# A minibinder for the cytotoxic translational repressor of a Hyphomicrobiales toxin-antitoxin system

A leucine on a strand near the target's N-terminus offers a binder both a hydrophobic side chain to cover and a backbone to pair with. The target is the cytotoxic translational repressor of a toxin-antitoxin stability system from Hyphomicrobiales, and the binder is an 80-residue miniprotein. All structures and binding effects here are computed, not measured, and may be mistaken.

Target sequence: MSVELSLTSTFEKSIKKLPPDRQKGVKSKLSLFLQNPKTNSLRYRVLEPFDDIFIINGKGGDRIILKRISDKEYEVLDVGPHDNVYRRWNRRSLAPA

Starting binder: EYILYEYGPFAILFDKKGRAFAFMMGDDDDDDELPVFFKVKDVKDKGKEIKISDLSKKNRKNYRKMLEHYGISESQIKYQ

This is the structural model for those sequences.
């Protein structure tokens, strides 16, 4: 499956805050995602209550947030430690633009 | 005309018409890893302008792969 990614400013800023070893982990997990989103270590899953926002695991406690635009296109929205990411995104649930 | 920037782990190729493409840099990654390329949806901060000669050998290889992936000719790139 040929998947395309889009970079968002939120993800840019969030990943820059991570130390270099964690940034490398994000790169490795995104590389796996591009090979096969179903790779077990990614634990690809929907972020309830959204229907188009998904989570994959980074290294350690990191989580990477993606928006599925189509079967072949995702935006990378954010990254960070599990609790920080869930707090940012759960508080935005069900809020339209 | 495109200009290359570095922002965190990204190398970002930005044109003056508002299109931008990026890859994640990595110096000692396995050759088996797929490179990670992006179209850039929004750009608020570009980081610092860099030259392609500032990139490591591995990052320069992935830079070329990014150009091929997005159909960008090196003759369209201005980096000095």
């Amino acid at each position: 499956m040929s998947v395309e990614l889009s970079l968002t400013s939120t993800f840019e800023k969030s990943i820059k805050k991570l130390p270099p070893d964690r940034q490398k982990g994000v790169k490795s997990k995104l590389s796996l995602f591009l090979q096969n989103p179903k790779t077990n270590s990614l634990r690809y899953r929907v972020l309830e209550p959204f229907d188009d926002i998904f989570i994959i695991n980074g290294k350690g406690g990191d989580r990477i947030i993606l928006k599925r635009i189509s079967d072949k296109e995702y935006e990378v929205l954010d990254v960070g430690p599990h609790d920080n990411v869930y707090r940012r995104w759960n508080r935005r649930s069900l809020a339209p633009a | 005309e495109y200009i290359l920037y570095e922002y965190g782990p990204f190398a970002i190729l930005f044109d003056k018409k508002g299109r931008a493409f990026a890859f994640m840099m990595g110096d000692d990654d396995d050759d088996d890893e797929l490179p990670v390329f992006f179209k850039v949806k929004d750009v608020k901060d570009k980081g610092k302008e860099i030259k392609i000669s500032d990139l490591s050998k591995k990052n320069r290889k992935n830079y070329r792969k990014m150009l091929e992936h997005y159909g960008i000719s090196e003759s369209q790139i201005k980096y000095q």

Substitutions always refer to the binder. Each design is built on, and compared with, the best design so far, initially the starting binder.

## 1. V36Y/K39N/H69K

Binder V36 packs against target L30, S31 and L34, binder K39 pairs its backbone with target L5 and L7, and binder H69 hydrogen-bonds to target E4. The substitutions are predicted to destabilize the complex greatly, and no reliable pose emerges. Tyrosine may be too large for the valine's place, though any of the three could be responsible.

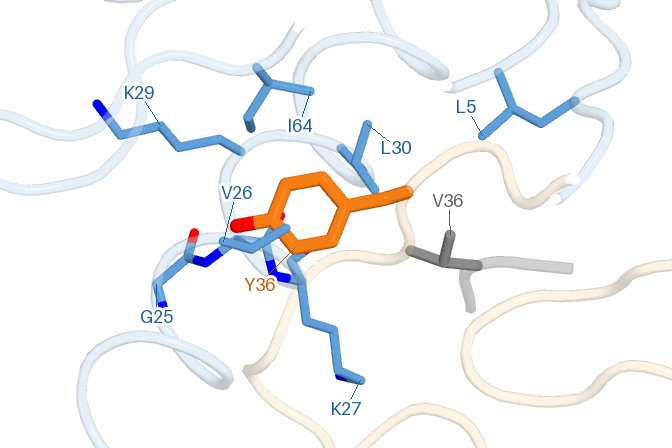
V36Y laid onto the earlier pose near target L5, K27 and L30, with the old side chain gray, the new one orange and target residues blue. In every panel, a dashed line is a polar contact in that particular model; the description keeps to bonds found in a majority of the models.

## 2. P9A/F10Y/K41V

Binder P9 rests on target I15 and Q23, binder F10 on target L7, F11, E12 and I15, and binder K41 forms a salt bridge with target E75. Computed binding goes down. Alanine only grazes Q23, tyrosine keeps just L7 and I15, and valine loses E75 while retaining a backbone bond to target L7. These losses probably outweigh small gains elsewhere.

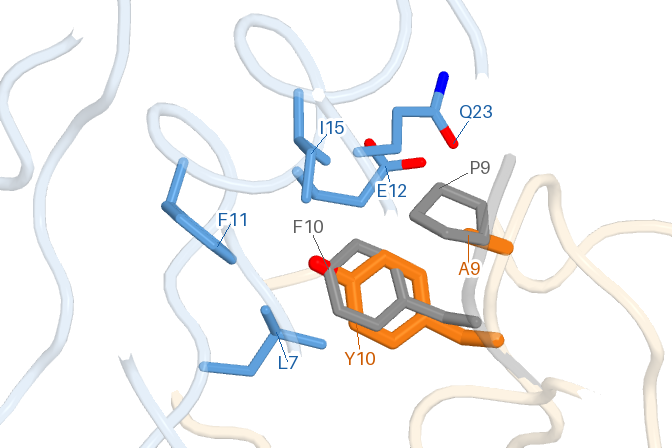
F10Y and P9A with target L7, F11, E12, I15 and Q23.

## 3. F38L/D42V/H69V

Binder F38 lies across target L5, S6, L7 and F11, while binder D42 and H69 hydrogen-bond to target S9 and E4, respectively. This design is far inferior by the score and has no dependable placement. Leucine may underfill the aromatic site, and neither valine side chain can hydrogen-bond.

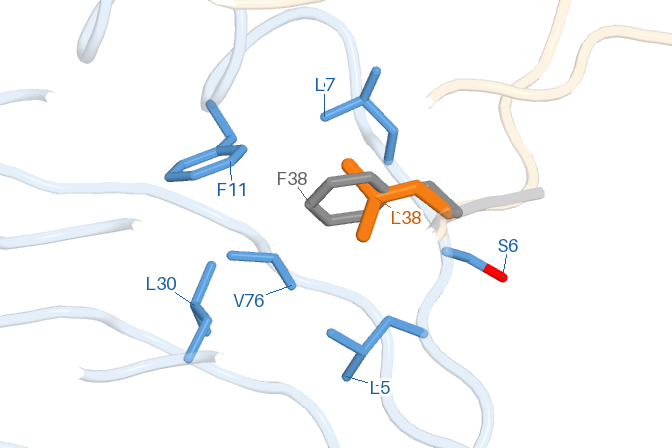
F38L laid onto the earlier pose near target L5, S6, L7 and F11.

## 4. Y7D/P9S/M25H

Binder Y7 packs on target E12 and K16, binder P9 meets target I15 and Q23, and binder M25 brushes target K27. The change is predicted to weaken binding. Aspartate bridges to K16 but sits near the like charge of E12, serine hydrogen-bonds to Q23 but leaves I15, and histidine stays marginal. Repulsion and lost packing are plausible costs.

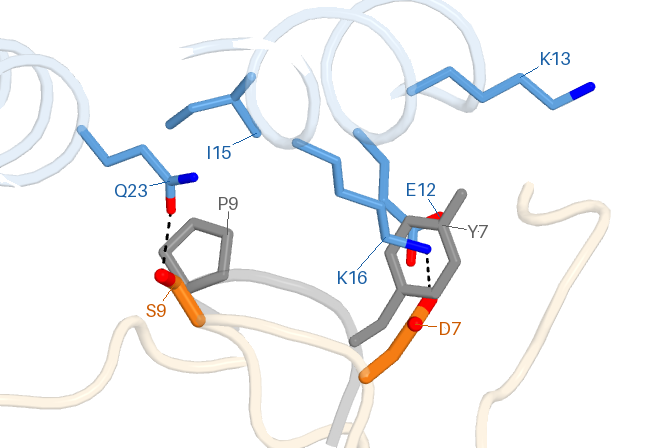
Y7D and P9S with target E12, I15, K16 and Q23.

## 5. F10H/A22I/F38Y

Binder F10 and F38 both cover target L7 and F11, and binder A22 lightly touches that leucine. Computed binding falls sharply, leaving the pose uncertain. Both new rings bring polar groups to a hydrophobic patch, which may be costly, and isoleucine could add crowding.

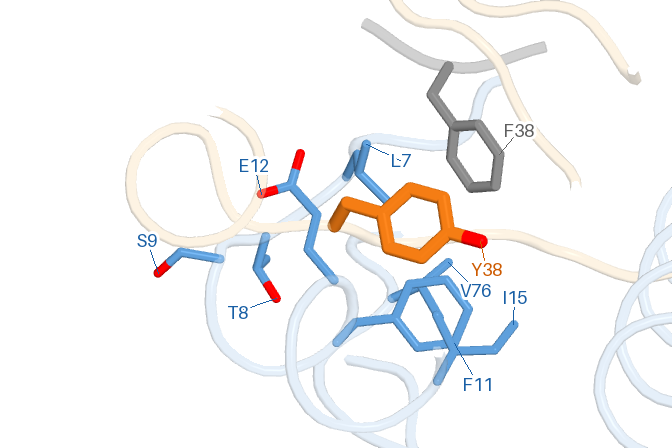
F38Y laid onto the earlier pose near target L7, F11 and I15.

## 6. P9Q/L34H/K39W

Binder P9 contacts target I15 and Q23, and binder K39 pairs with the target strand. Binder L34 packs on target L34 and Q35 and makes a backbone hydrogen bond to target S31. The set is predicted to weaken binding severely. No trustworthy pose is available, but replacing two nonpolar contacts with polar side chains may contribute.

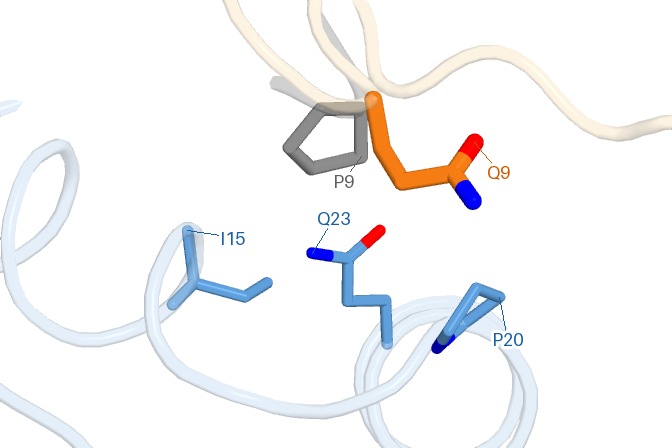
P9Q laid onto the earlier pose near target I15, P20 and Q23.

## 7. G26Q/E33N/H69Y

Binder G26 grazes target K27, binder E33 bridges to that lysine and hydrogen-bonds to target S28, and binder H69 bonds to target E4. By the score, the result is inferior. Glutamine gains packing and a hydrogen bond with K27, and binder K39 picks up a salt bridge to E4. Asparagine and tyrosine make only faint contact, however, so the lost polar bonds may matter more.

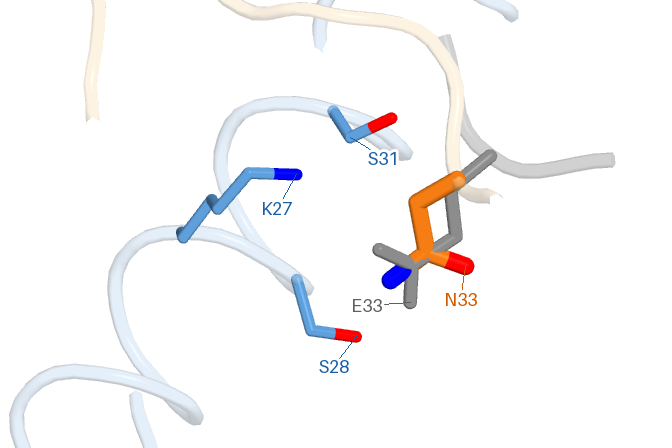
E33N with target K27, S28 and S31.

## 8. G8W/V36E/H69K

Binder G8 is just within reach of target K16, binder V36 sits on target L30, S31 and L34, and binder H69 bonds to target E4. A large destabilization of the complex is predicted, with no credible pose. Glutamate would put a charge against leucines, and tryptophan may strain a loop that held glycine.

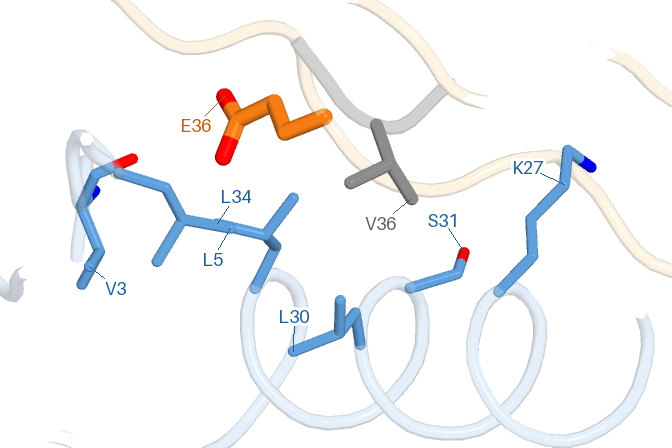
V36E laid onto the earlier pose near target L30, S31 and L34.

## 9. Y7N/G26A/L34I

Binder Y7 lies against target E12 and K16, binder G26 skims target K27, and binder L34 meets target S31, L34 and Q35. The substitutions are predicted to stabilize the complex, and all are carried forward in the new best design so far.

Asparagine hydrogen-bonds to both E12 and K16, as a neutral amide can between opposite charges. Isoleucine keeps S31 and Q35, and alanine remains peripheral. Binder D30 also gains salt bridges to target K24 and K27, and binder V43 reaches target L7. The added polar bonds likely help, but no single substitution can be credited.

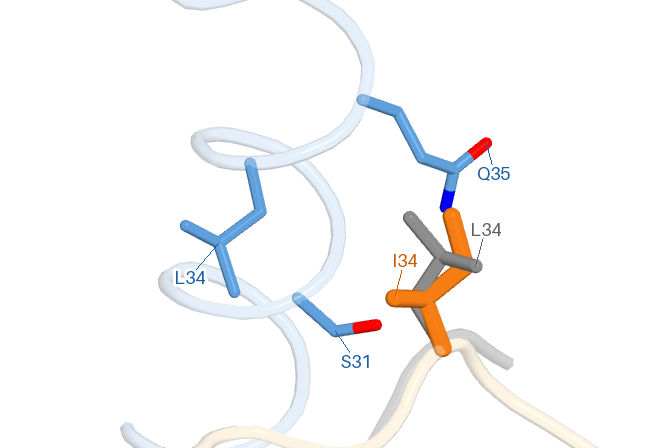
L34I with target S31, L34 and Q35.

## 10. D28E/E49K/H69R

Binder D28 and E49 have no lasting target contact, and binder H69 hydrogen-bonds to target E4. Computed binding drops steeply. Arginine bonds to the backbone of target V3, while the other two stay out of contact. Elsewhere, binder P9 leaves target Q23, binder D30 loses target K27 and binder E33 loses its bond to target S28. The effect may be indirect, since the local contacts explain little.

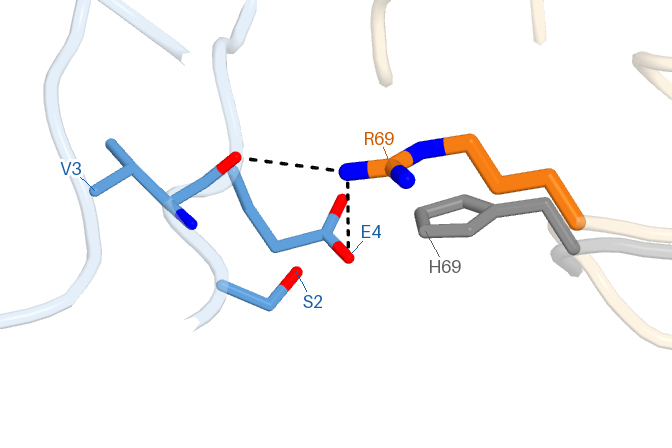
H69R with target S2, V3 and E4.

## 11. N7E/K39Y/D45Y

Binder N7 bonds to target E12 and K16, and binder K39 pairs with the target strand. Binder D45 bridges to target K16 while lying near E12. The design is predicted to weaken binding. Glutamate bridges to K16 but faces a like charge in E12, echoing the aspartate of design 4. Tyrosine preserves the pairing at binder position 39 but loses contact at 45, another possible cost.

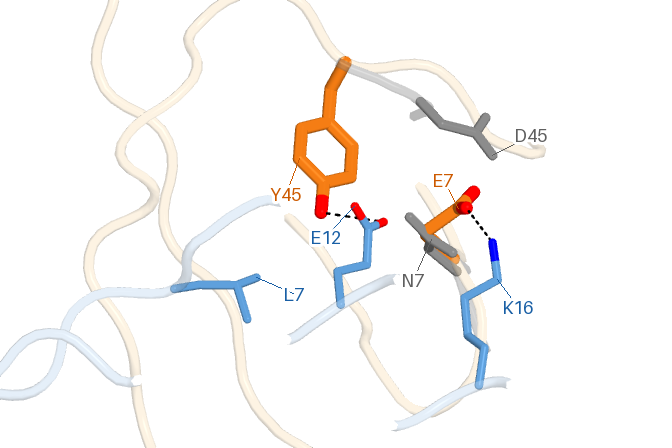
N7E and D45Y with target L7, E12 and K16.

## 12. F10I/A22V/K39L

Binder F10 covers target L7, F11, E12 and I15, binder A22 grazes target L7, and binder K39 supplies strand pairing. This combination is much inferior by the score. Isoleucine retains only E12, although valine now packs on L7 and leucine keeps the pairing. Binder E33 also loses its bonds to target K27 and S28. The phenyl ring's reach appears hard to replace.

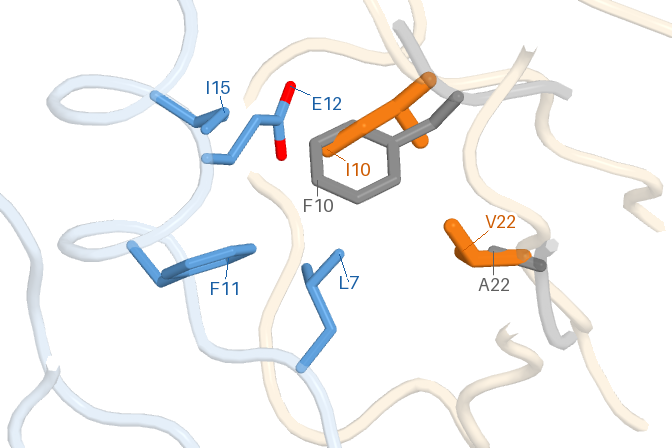
F10I and A22V with target L7, F11, E12 and I15.

## 13. E33L/F37M/K39E

Binder E33 engages target K27 and S28, binder F37 brushes target L5, and binder K39 pairs with target L5 and L7. The complex is predicted to be strongly destabilized, and its arrangement is unresolved. Leucine cannot make a salt bridge, and the new glutamate might repel target E4.

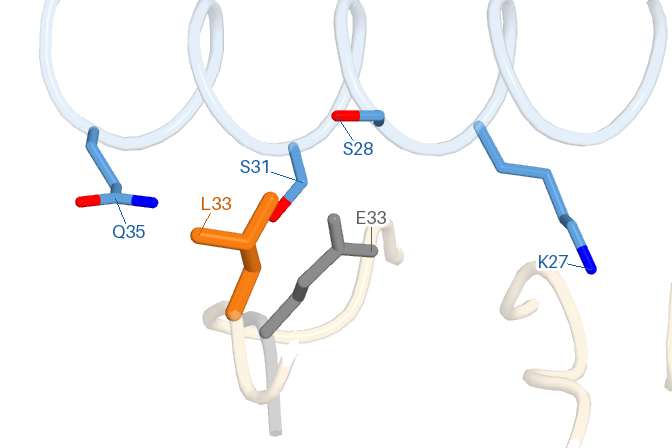
E33L with target K27, S28, S31 and Q35.

## 14. P9E/K39R/D45E

Binder P9 packs on target I15 and Q23, binder K39 bonds to the target backbone, and binder D45 bridges to target K16. Computed binding goes down by a wide margin. Arginine maintains the pairing, but the glutamates lose the I15 packing and the K16 bridge. Binder V43 also leaves target L7 and E12, so several losses probably add up.

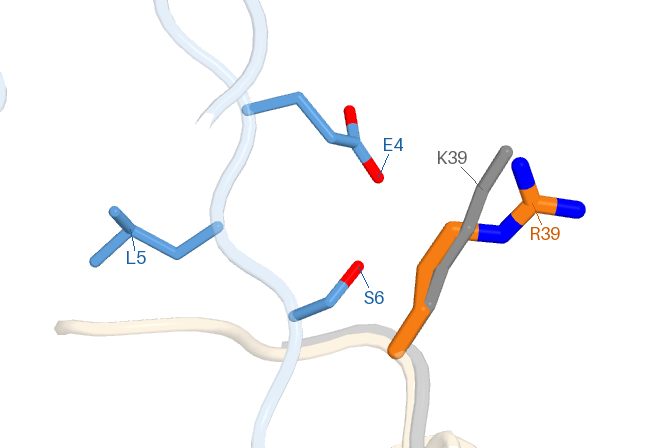
K39R with target E4, L5 and S6.

## 15. E33W/I34V/K39V

Binder E33 bonds to target K27 and S28, binder I34 meets target S31 and Q35, and binder K39 pairs with the target strand. Much weaker binding is predicted, without a reliable pose. Losing the acid and shortening the isoleucine may loosen this loop's hold on the target helix.

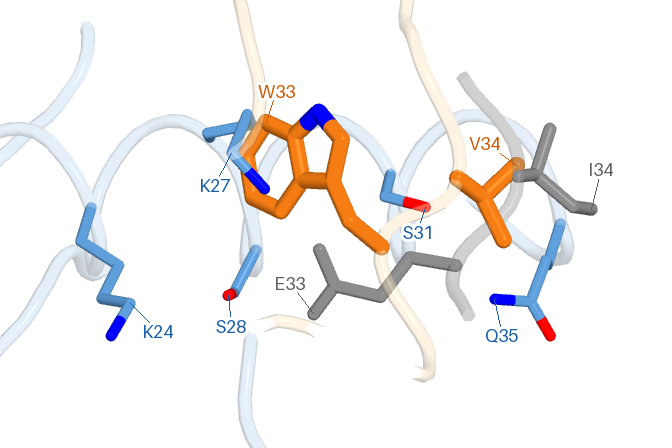
E33W and I34V laid onto the earlier pose near target K27, S28, S31 and Q35.

## 16. I34V/K39D/K41Y

Binder I34 packs on target Q35, binder K39 and K41 both bond to the backbone of target L7, and K41 also bridges to target E75. The score rates this design far inferior, and no convincing pose is found. Removing both lysines and adding an acid plausibly mismatches a surface bearing target E4 and E75.

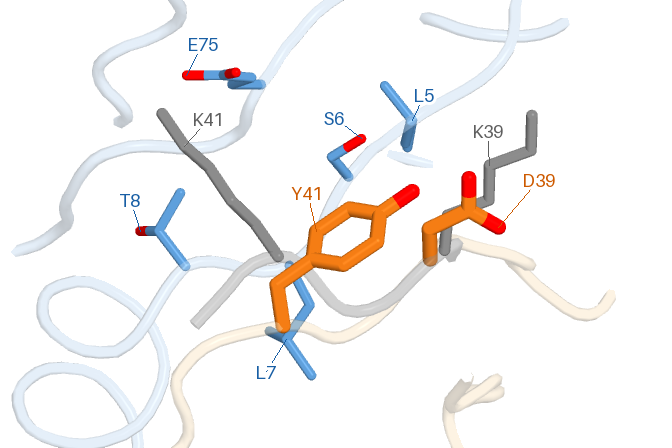
K41Y and K39D laid onto the earlier pose near target L5, L7 and E75.

## 17. N7Q/F37K/K39W

Binder N7 hydrogen-bonds to target E12 and K16, binder F37 lightly contacts target L5, and binder K39 pairs with target L5 and L7. The substitutions are predicted to destabilize the complex heavily. With the pose undetermined, the cause is unclear, though two drastic changes could disturb the binder's pairing strand.

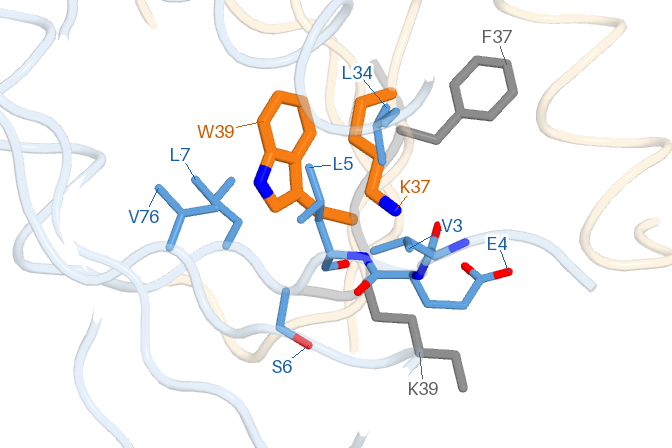
K39W and F37K laid onto the earlier pose near target E4, L5 and L7.

## 18. K16E/M25L/H69R

Binder K16 makes no steady contact, binder M25 grazes target K27, and binder H69 hydrogen-bonds to target E4. Computed binding goes up, making this the best design so far, and all three substitutions are kept.

Arginine forms a salt bridge with E4 and bonds to the backbone of target V3, while the other two positions gain no contacts. The bridge is a plausible source of the gain. However, H69R lacks it in design 10, so any benefit seems to depend on the accompanying substitutions.

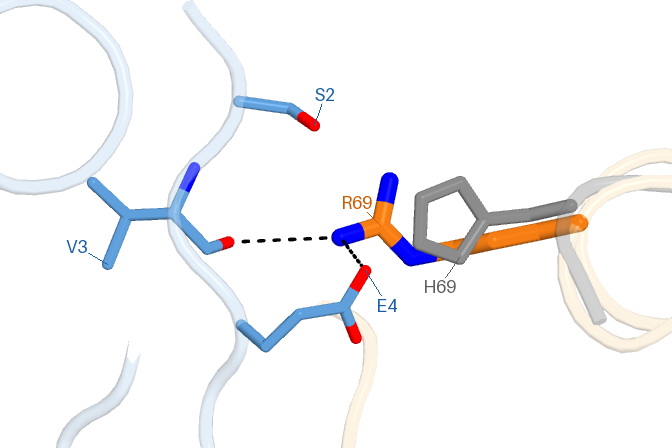
H69R beside target S2, V3 and E4.

## 19. D32E/D42V/D45S

Binder D32 has no persistent contact, binder D42 bonds to the backbone of target S9, and binder D45 bridges to target K16. The change is predicted to weaken binding. Valine and serine give up those bonds, glutamate adds none, and binder V43 slips off target L7 and E12. The two aspartates may help position this loop.

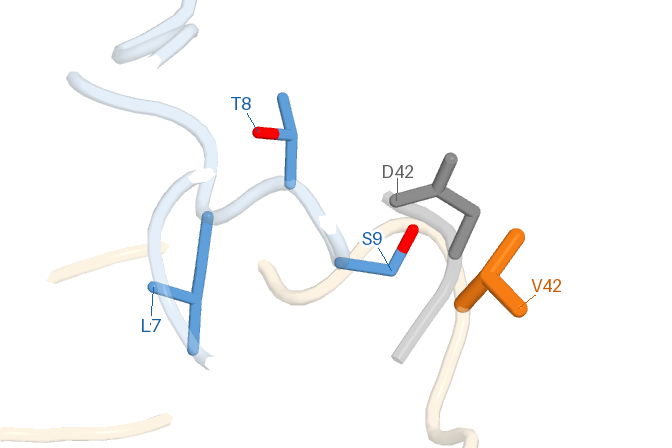
D42V with target L7, T8 and S9.

## What the predictions favor

The best design overall is design 18, which carries Y7N/K16E/M25L/G26A/L34I/H69R. It is superior to the starting binder by the score, and its interface is modelled with confidence.

Final binder: EYILYENGPFAILFDEKGRAFAFMLADDDDDDEIPVFFKVKDVKDKGKEIKISDLSKKNRKNYRKMLERYGISESQIKYQ

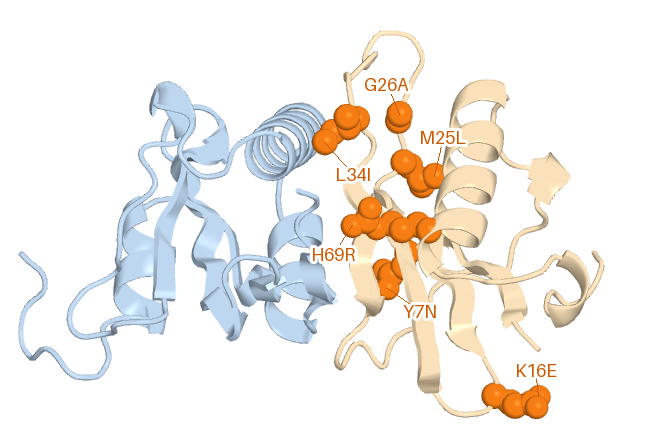
The whole final complex, with the target pale blue, the binder pale orange and side chains that differ from the start as orange spheres.

The predictions favor backbone pairing from binder K39 and K41 to target L5 and L7, surrounded by nonpolar packing. Phenylalanines at binder positions 10 and 38 cover target L7 and F11, with binder V40 and V43 also on L7. Binder P9 meets target I15, and the compact binder V36 and I34 rest on the target helix around L30 to Q35.

At the rim, the favored side chains complement the target's charges. These are a neutral amide at binder position 7 between target E12 and K16, lysine at 41 for target E75, and arginine at 69 where it can reach target E4. Binder aspartates 29, 30 and 45 serve target K24, K27 and K16, and binder D42 bonds to target S9.

The predictions argue against smaller or more polar replacements for the two phenylalanines, bulk or charge at binder position 36, and an acid at 7. Every design replacing binder P9, E33 or K39 also fares worse. Because substitutions always come in groups, these preferences for individual positions remain inferences.